# Substitutions in a minibinder against a Nocardia DUF6924 protein

The target is a DUF6924 domain-containing protein from Nocardia.

Target sequence: MLDTVYDDTPLIRTDYSDPARWDMMRRVVTTPNEDECAAYVEFIEDRAYRNLTFDRVLDLVPANFRHRMLIVADAITMNSAELPLLCVDLETDTYGRALRVIAAELHSIENNISIVNMYFSEFIDAADGDEIFRGF

Starting binder sequence: SNLPRKEIVELLEKQLKEKQEFVANIPVNNAELYDELKEFLEDNSRALNAVVDSPAYSEELKRKARGLLLDLLFLYQEIRRKYAAWKQ

Co-folded model of the target and the binder:
């Protein structure tokens, strides 16, 4: 089970096969862009979460979870050049919707969802034809 | 809810500018302050999105509200940079 609250948006590691790609993903996510925007995430590395499927990751979410979204770094993230992270909508009405977001744009969805500035659907609607969000 | 639409947007703008100045002049050095600032951001995001989403507001006022939403996002980043620096 995850904790009910973290200081930052939880990012769960489920692929442990490539430490260098993991380190690169963390650098991209935490490095401010040209507008000084960065994602604020809690990196969660628990070996018990290795190779969990999406449904098994959702099983980790406690009933009183305080975050509106969680983020998963999985095998797809590690094996794709743009490091596409799986962002999972946790709002009651839309619970379990998911979207791939490239690591360089994670700040966009993370910041906006964290302060209720935009709806998760706005990012889904802005995704490219391959269903990956690469920015507005 | 009884105020003219222009005055509602101007009030939201004034509240944001006052909060921007407040944040610029203080450290964000405890969790209670951070939580209060986060609540301000959320409340104002909701209020501004209500403007953007309403057919009762002119396109000029909606455009201004969208600009204020962007300003809220940058204020959030400033708050987070200060809070993260303090927690180190």
């Amino acid at each position: 089970m995850l904790d009910t609250v973290y200081d930052d948006t939880p990012l769960i590691r489920t692929d442990y096969s490539d430490p260098a790609r993991w380190d690169m993903m963390r650098r991209v996510v935490t490095t401010p862009n040209e507008d000084e925007c960065a994602a604020y995430v809690e990196f969660i590395e628990d070996r018990a979460y290795r190779n969990l499927t999406f449904d098994r990751v959702l099983d980790l979410v406690p009933a009183n979870f305080r975050h509106r979204m969680l983020i998963v770094a999985d095998a797809i993230t590690m094996n794709s050049a743009e490091l596409p992270l799986l962002c999972v909508d946790l709002e009651t009405d839309t619970y379990g919707r998911a979207l791939r977001v490239i690591a360089a744009e994670l700040h966009s969805i993370e910041n906006n969802i964290s302060i209720v500035n935009m709806y998760f659907s706005e990012f889904i609607d802005a995704a490219d034809g391959d269903e990956i969000f690469r920015g507005f | 809810s009884n105020l003219p639409r222009k005055e509602i947007v101007e009030l939201l703008e004034k509240q944001l500018k006052e909060k921007q100045e407040f944040v610029a002049n203080i450290p964000v050095n405890n969790a209670e302050l951070y939580d209060e600032l986060k609540e301000f951001l959320e409340d104002n995001s909701r209020a501004l999105n209500a403007v953007v989403d309403s057919p009762a507001y002119s396109e000029e006022l909606k455009r201004k509200a969208r600009g204020l939403l962007l300003d809220l996002l940058f204020l959030y980043q400033e708050i987070r940079r200060k809070y993260a620096a303090w927690k180190q």

All structures and binding effects here are computed, and it would take experiments to confirm them.

## Valine in place of Leu73

Leu73, on the binder's third helix, rests against the target's Asn111 and Asn112. With valine there, predicted binding holds steady, so the starting sequence remains the working design. Valine only grazes those asparagines and the target's Ile115 and Asn117, which suggests that leucine's closer fit contributes little.

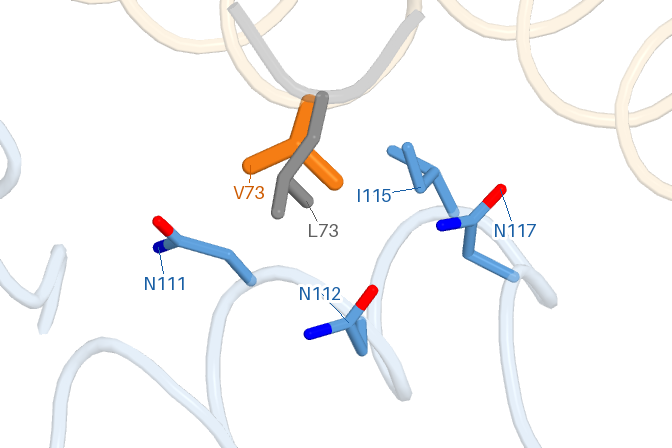
Valine (orange) in place of Leu73 (gray), with target Asn111, Asn112, Ile115 and Asn117 in blue. Each close-up shows one of several predicted models, with close polar atoms joined by dashes; the text counts only contacts that most of the models share.

## Lysine in place of Leu69

Leu69, also on helix 3, lies against the target's Asn117. The prediction classes lysine here as affinity-enhancing, and it joins the working design.

Lys69 keeps that packing and adds hydrogen bonds involving its own backbone and that of Asn117, while the binder's Asn49 loses its bond to the Asn117 backbone. Lysine may suit this spot because it combines a long hydrocarbon stem with a tip that donates hydrogen bonds.

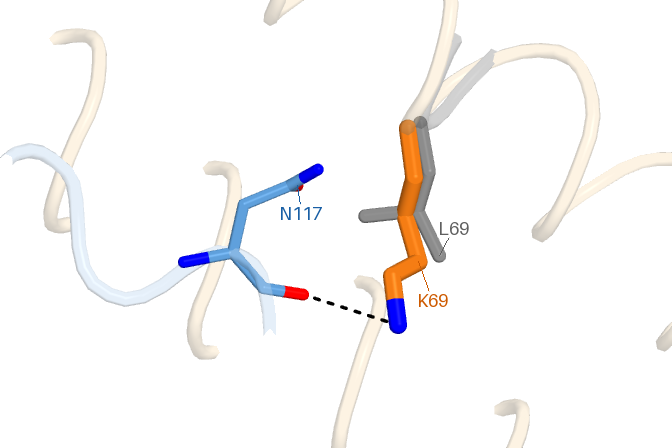
Lysine in place of Leu69, beside target Asn117.

## Glutamate in place of Asp53

Asp53, on binder helix 2, hydrogen-bonds to the target's Tyr119. From what the model says, glutamate likely has no effect on binding, so aspartate stays. The longer acid keeps the bond and also leans on the tyrosine, apparently for no net benefit.

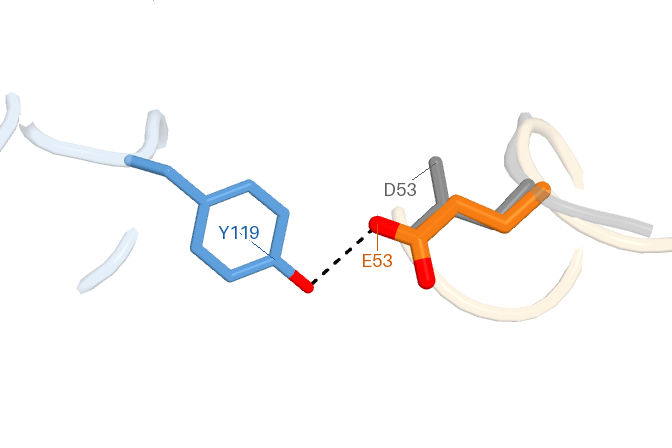
Glutamate in place of Asp53, beside target Tyr119.

## Tyrosine in place of Asn49

In the working design, Asn49 on helix 2 hydrogen-bonds to the backbone of the target's Val116. With tyrosine, predicted binding goes down, and the candidate is dropped.

The ring reaches the target's Tyr119 and Glu122 and hydrogen-bonds to the latter. The binder's Lys69 and Gln77 also gain bonds, but the one to Val116 is gone. A small amide paired with the target's backbone may be worth more than these additions.

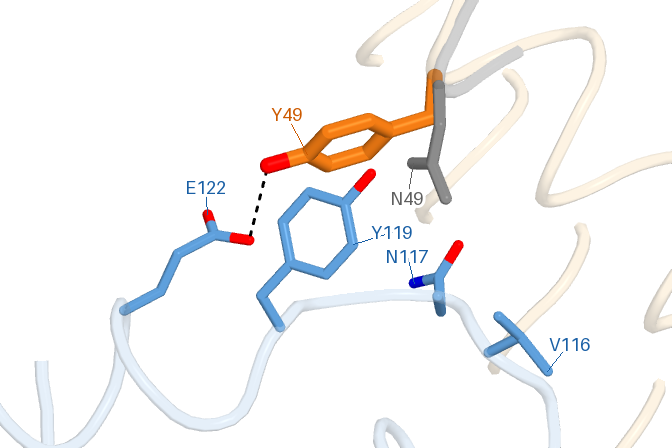
Tyrosine in place of Asn49, with target Val116, Asn117, Tyr119 and Glu122.

## Serine in place of Lys69

The binder's Lys69 holds the target's Asn117 through packing and hydrogen bonds to and from the backbones. The computed verdict on serine is that it destabilizes binding, so lysine stays. Only the bond made by the binder's backbone survives, and the binder's Tyr76 loses touch with the target's Ser114. Serine is probably too short to stand in for lysine.

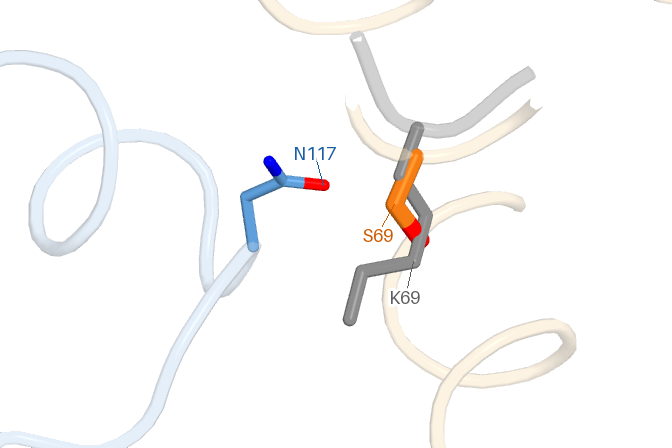
Serine in place of Lys69, beside target Asn117.

## Glutamine in place of Lys69

This candidate offers the target's Asn117 a neutral amide where Lys69 packs and bonds. In the prediction, glutamine seems to diminish affinity sharply, and it is not kept.

Like serine, it retains only the bond from the binder's backbone. Polarity alone appears insufficient without lysine's reach or charge, although the contacts do not explain why glutamine fares worse than serine.

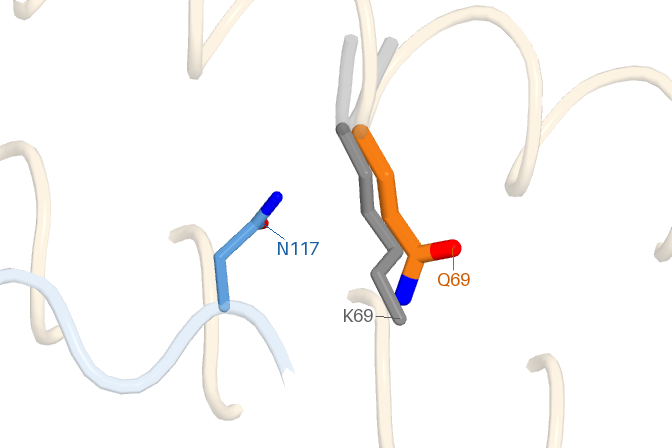
Glutamine in place of Lys69, beside target Asn117.

## Tyrosine in place of Ser45

Ser45, on binder helix 2, hydrogen-bonds to the target's Asn117 and to the backbone of its Ile115. With tyrosine, modelled binding deteriorates severely versus the working design, which keeps serine. The candidate cannot be placed reliably on the target, so there are no new contacts to read. One plausible cause is a lack of room for the ring.

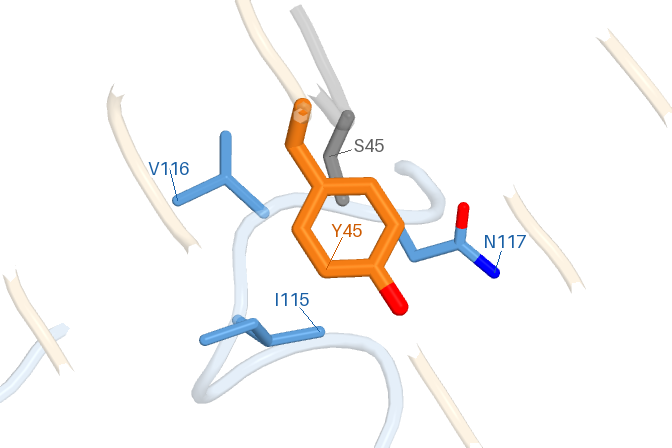
Tyrosine in place of Ser45, with target Ile115, Val116 and Asn117.

## Alanine in place of Ser45

Alanine removes the hydroxyl that Ser45 offers to the target's Ile115 backbone and Asn117. This substitution is predicted to be affinity-enhancing and is carried forward with Lys69.

Ala45 sits against Asn117, and the binder's Gln77 gains a hydrogen bond to the target's Tyr40. Serine's bonds may not repay the cost of stripping water from its hydroxyl, whereas alanine stays small and also favors a helix.

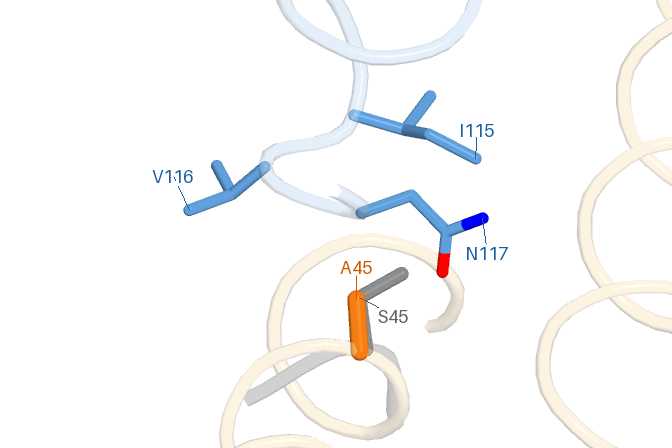
Alanine in place of Ser45, with target Ile115, Val116 and Asn117.

## Histidine in place of Ala45

Here an imidazole ring is added to Ala45, which nestles against the target's Asn117. According to the model, histidine likely diminishes binding by a wide margin, so alanine stays. As with tyrosine, no trustworthy bound arrangement emerges. Taken together, the four residues seen here point to a tight size limit.

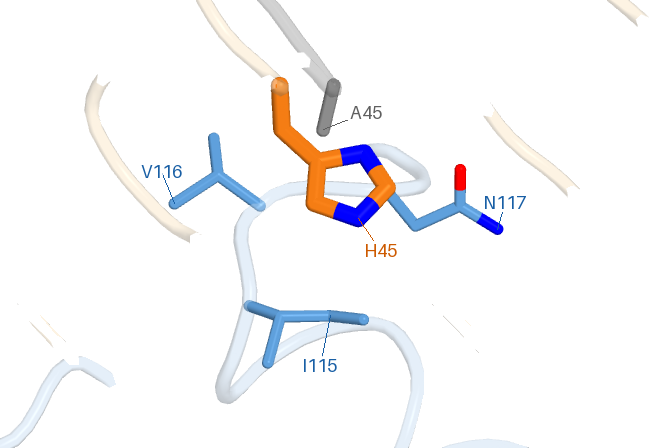
Histidine in place of Ala45, with target Ile115, Val116 and Asn117.

## Glutamate in place of Asp53, alongside Ala45

With Ala45 in the binder, Asp53 still hydrogen-bonds to the target's Tyr119. On lengthening it to glutamate, predicted binding stays put, as does the working design. Glu53 again keeps the bond and adds packing against the tyrosine, so the change at position 45 seems not to affect this site.

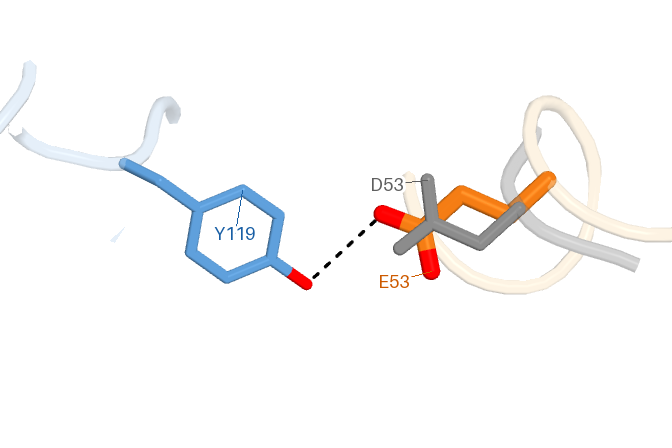
Glutamate in place of Asp53, near target Tyr119.

## Glutamine in place of Lys69, alongside Ala45

Lys69 makes the same packing and hydrogen bonds with the target's Asn117 in the Ala45 binder. The model judges glutamine destabilizing for binding, and lysine is retained. Again only the bond from the binder's backbone remains. The drop is less severe than before, but it supports the idea that lysine's side chain matters.

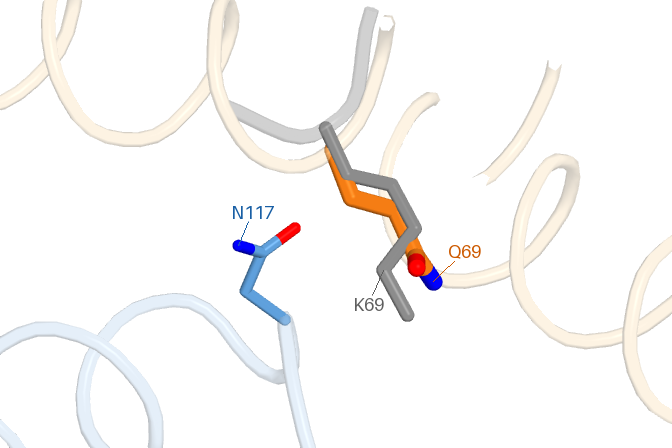
Glutamine in place of Lys69, near target Asn117.

## Lysine in place of Glu42

Glu42, on binder helix 2, forms a salt bridge with the target's Arg68 and lies across its Ile115 and Val116. Reversing the charge seems to diminish computed affinity, so glutamate stays.

Lys42 keeps the hydrophobic contacts but loses the bridge, and the binder's Lys38 lets go of the target's Ser114 and Ile115. With Lys38 and Arg46 already on this binder helix, another positive charge facing Arg68 is probably unwelcome.

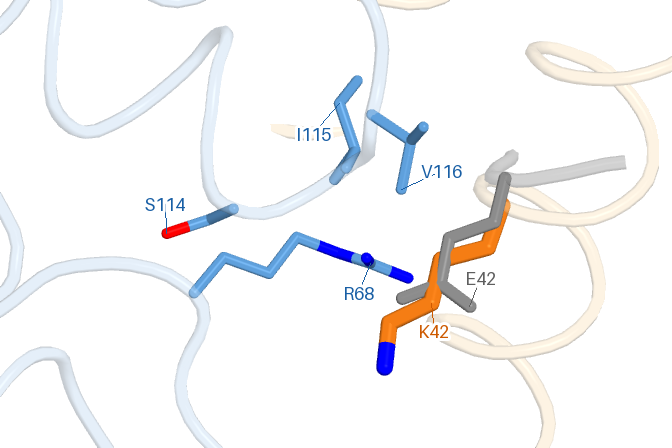
Lysine in place of Glu42, with target Arg68, Ser114, Ile115 and Val116.

## Methionine in place of Arg80

Arg80, on binder helix 3, makes a salt bridge to the target's Asp8 and rests on its Tyr40. With methionine, binding is expected to hold level with the working design, which keeps arginine.

Met80 gives up the bridge but still meets Tyr40. Elsewhere in the binder, Gln77 gains packing on that tyrosine and Lys38 loses its bond to the target's Ser114 backbone. The packing may offset the lost polar contacts.

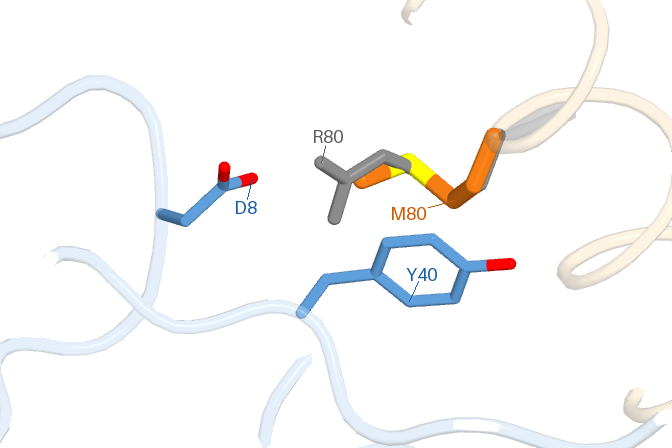
Methionine in place of Arg80, with target Asp8 and Tyr40.

## Glutamine in place of Leu73

This candidate puts an amide where the binder's Leu73 touches the target's Asn111 and Asn112. It is computed to be affinity-neutral, and leucine stays.

Gln73 contacts both asparagines and hydrogen-bonds to them, while the binder's Lys38 loses its bond to the target's Ser114 backbone. The new bonds may merely replace ones these amides would make with water.

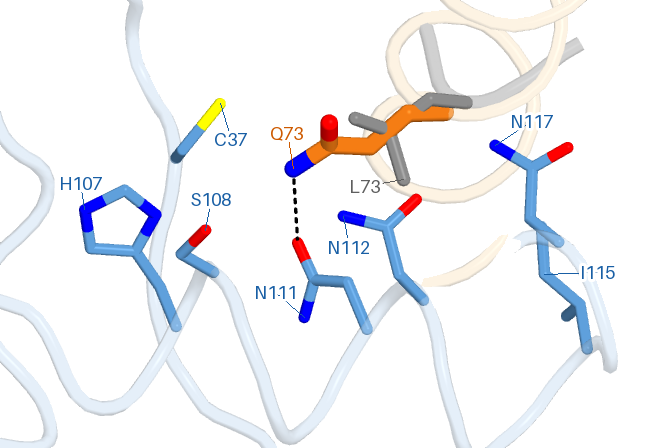
Glutamine in place of Leu73, among target residues including Asn111, Asn112, Ile115 and Asn117.

## Phenylalanine in place of Tyr76

Tyr76, on binder helix 3, presses against the target's Asn111 and Ile115, and phenylalanine is the same ring without the hydroxyl. Going by the model, the substitution likely enhances binding, and it enters the working design.

Phe76 keeps both contacts and adds the target's Ser114. The binder's Arg80 gains a salt bridge to the target's Glu110 and hydrogen bonds to its Asn111 and Tyr40 backbone, although binder residues Lys38 and Gln77 lose their bonds to Ser114 and Tyr40, respectively. Removing the hydroxyl may let both the ring and the neighboring arginine settle more closely.

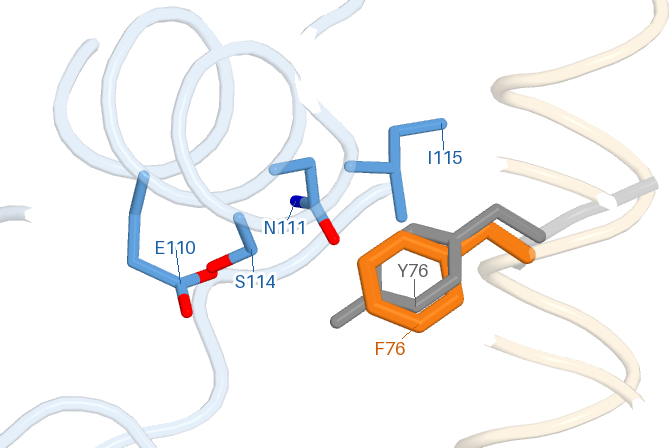
Phenylalanine in place of Tyr76, with target Glu110, Asn111, Ser114 and Ile115.

## Leucine in place of Arg80

The binder's Arg80 now bridges to the target's Asp8 and Glu110, bonds to Asn111 and the Tyr40 backbone, and rests on Tyr40. With leucine, predicted binding falls, so arginine remains.

Leu80 keeps only the Tyr40 packing, and the lost polar network is the likely cost. Methionine was tolerated before that network formed, so the difference between the two candidates could reflect either the background or side-chain shape.

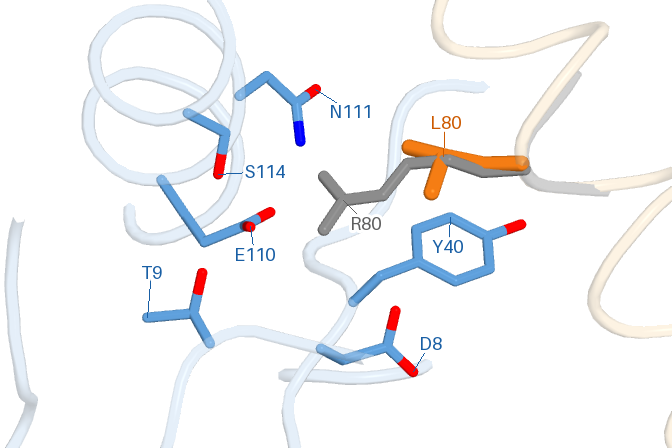
Leucine in place of Arg80, with target Asp8, Thr9, Tyr40, Glu110, Asn111 and Ser114.

## Glutamate in place of Asp53, alongside Phe76

In the Phe76 binder, Asp53 retains its hydrogen bond to the target's Tyr119. The computed verdict on glutamate is neutral for binding, and it is not adopted. It shows the same bond and extra packing as before, suggesting that either acid reaches the tyrosine well enough.

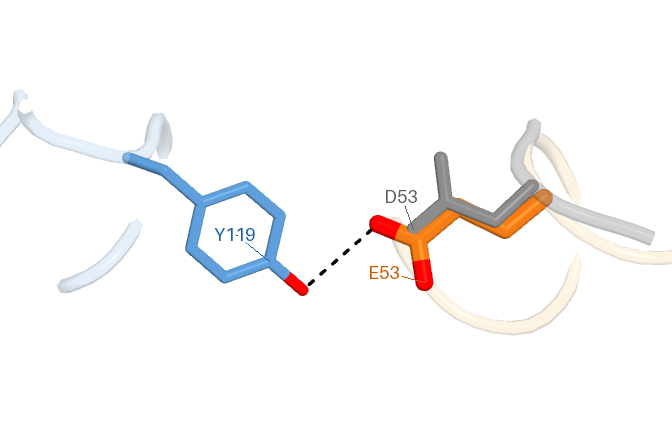
Glutamate in place of Asp53, with target Tyr119.

## Arginine in place of Tyr83

Tyr83, near the end of binder helix 3, lies against the target's Asp7. Arginine seems to leave predicted affinity intact, so tyrosine stays.

Arg83 forms a salt bridge with Asp7. The binder's Tyr34 also reaches Asp7, and its Asp35 pairs with the target's Arg66. The contacts alone do not explain the lack of gain, though water may screen these charge pairs.

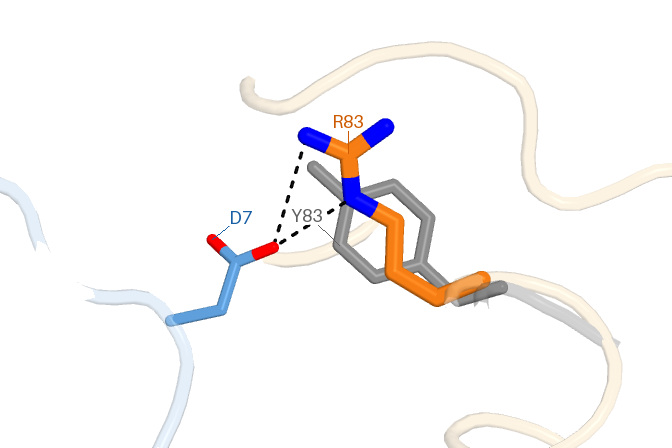
Arginine in place of Tyr83, beside target Asp7.

## What the predictions favor against this target

The best design carries alanine in place of Ser45, lysine in place of Leu69 and phenylalanine in place of Tyr76. It is predicted to bind far better than the start, with a confidently modelled interface.

Final binder sequence: SNLPRKEIVELLEKQLKEKQEFVANIPVNNAELYDELKEFLEDNARALNAVVDSPAYSEELKRKARGLKLDLLFLFQEIRRKYAAWKQ

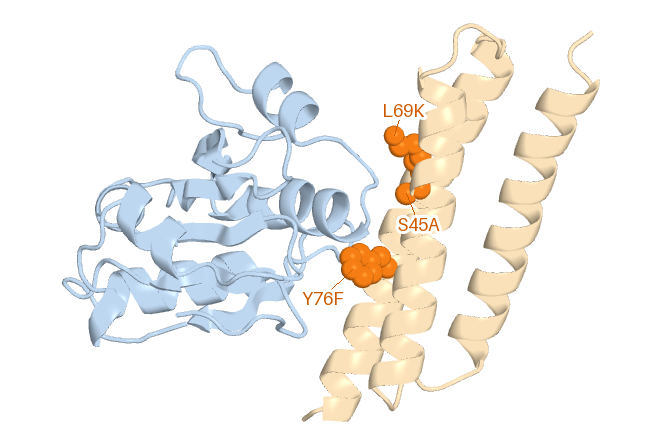
The final complex, with the target pale blue, the binder pale orange and the side chains that differ from the start as orange spheres.

The predictions favor a close fit around the target's Ile115, Val116 and Asn117. On the binder, that means tiny alanine at 45, long lysine at 69 and asparagine at 49 to bond with the target's backbone. Glutamate at 42 covers Ile115 and Val116 while pairing with the target's Arg68.

Along helix 3, they favor a hydroxyl-free aromatic ring at 76, together with arginine at 80 to engage the target's Asp8, Tyr40, Glu110 and Asn111. The binder's Leu41, Phe74, Gln77, Arg81 and Lys87 also make contacts, but their preferences are untested. Positions 53, 73 and 83 accept the alternatives tried without predicted gain, even when a hydrogen bond or salt bridge is added.

The substitutions to avoid, by these predictions, are bulky rings at binder position 45 above all, then shorter polar residues at 69, tyrosine at 49, a positive charge at 42, and leucine at 80 alongside Phe76.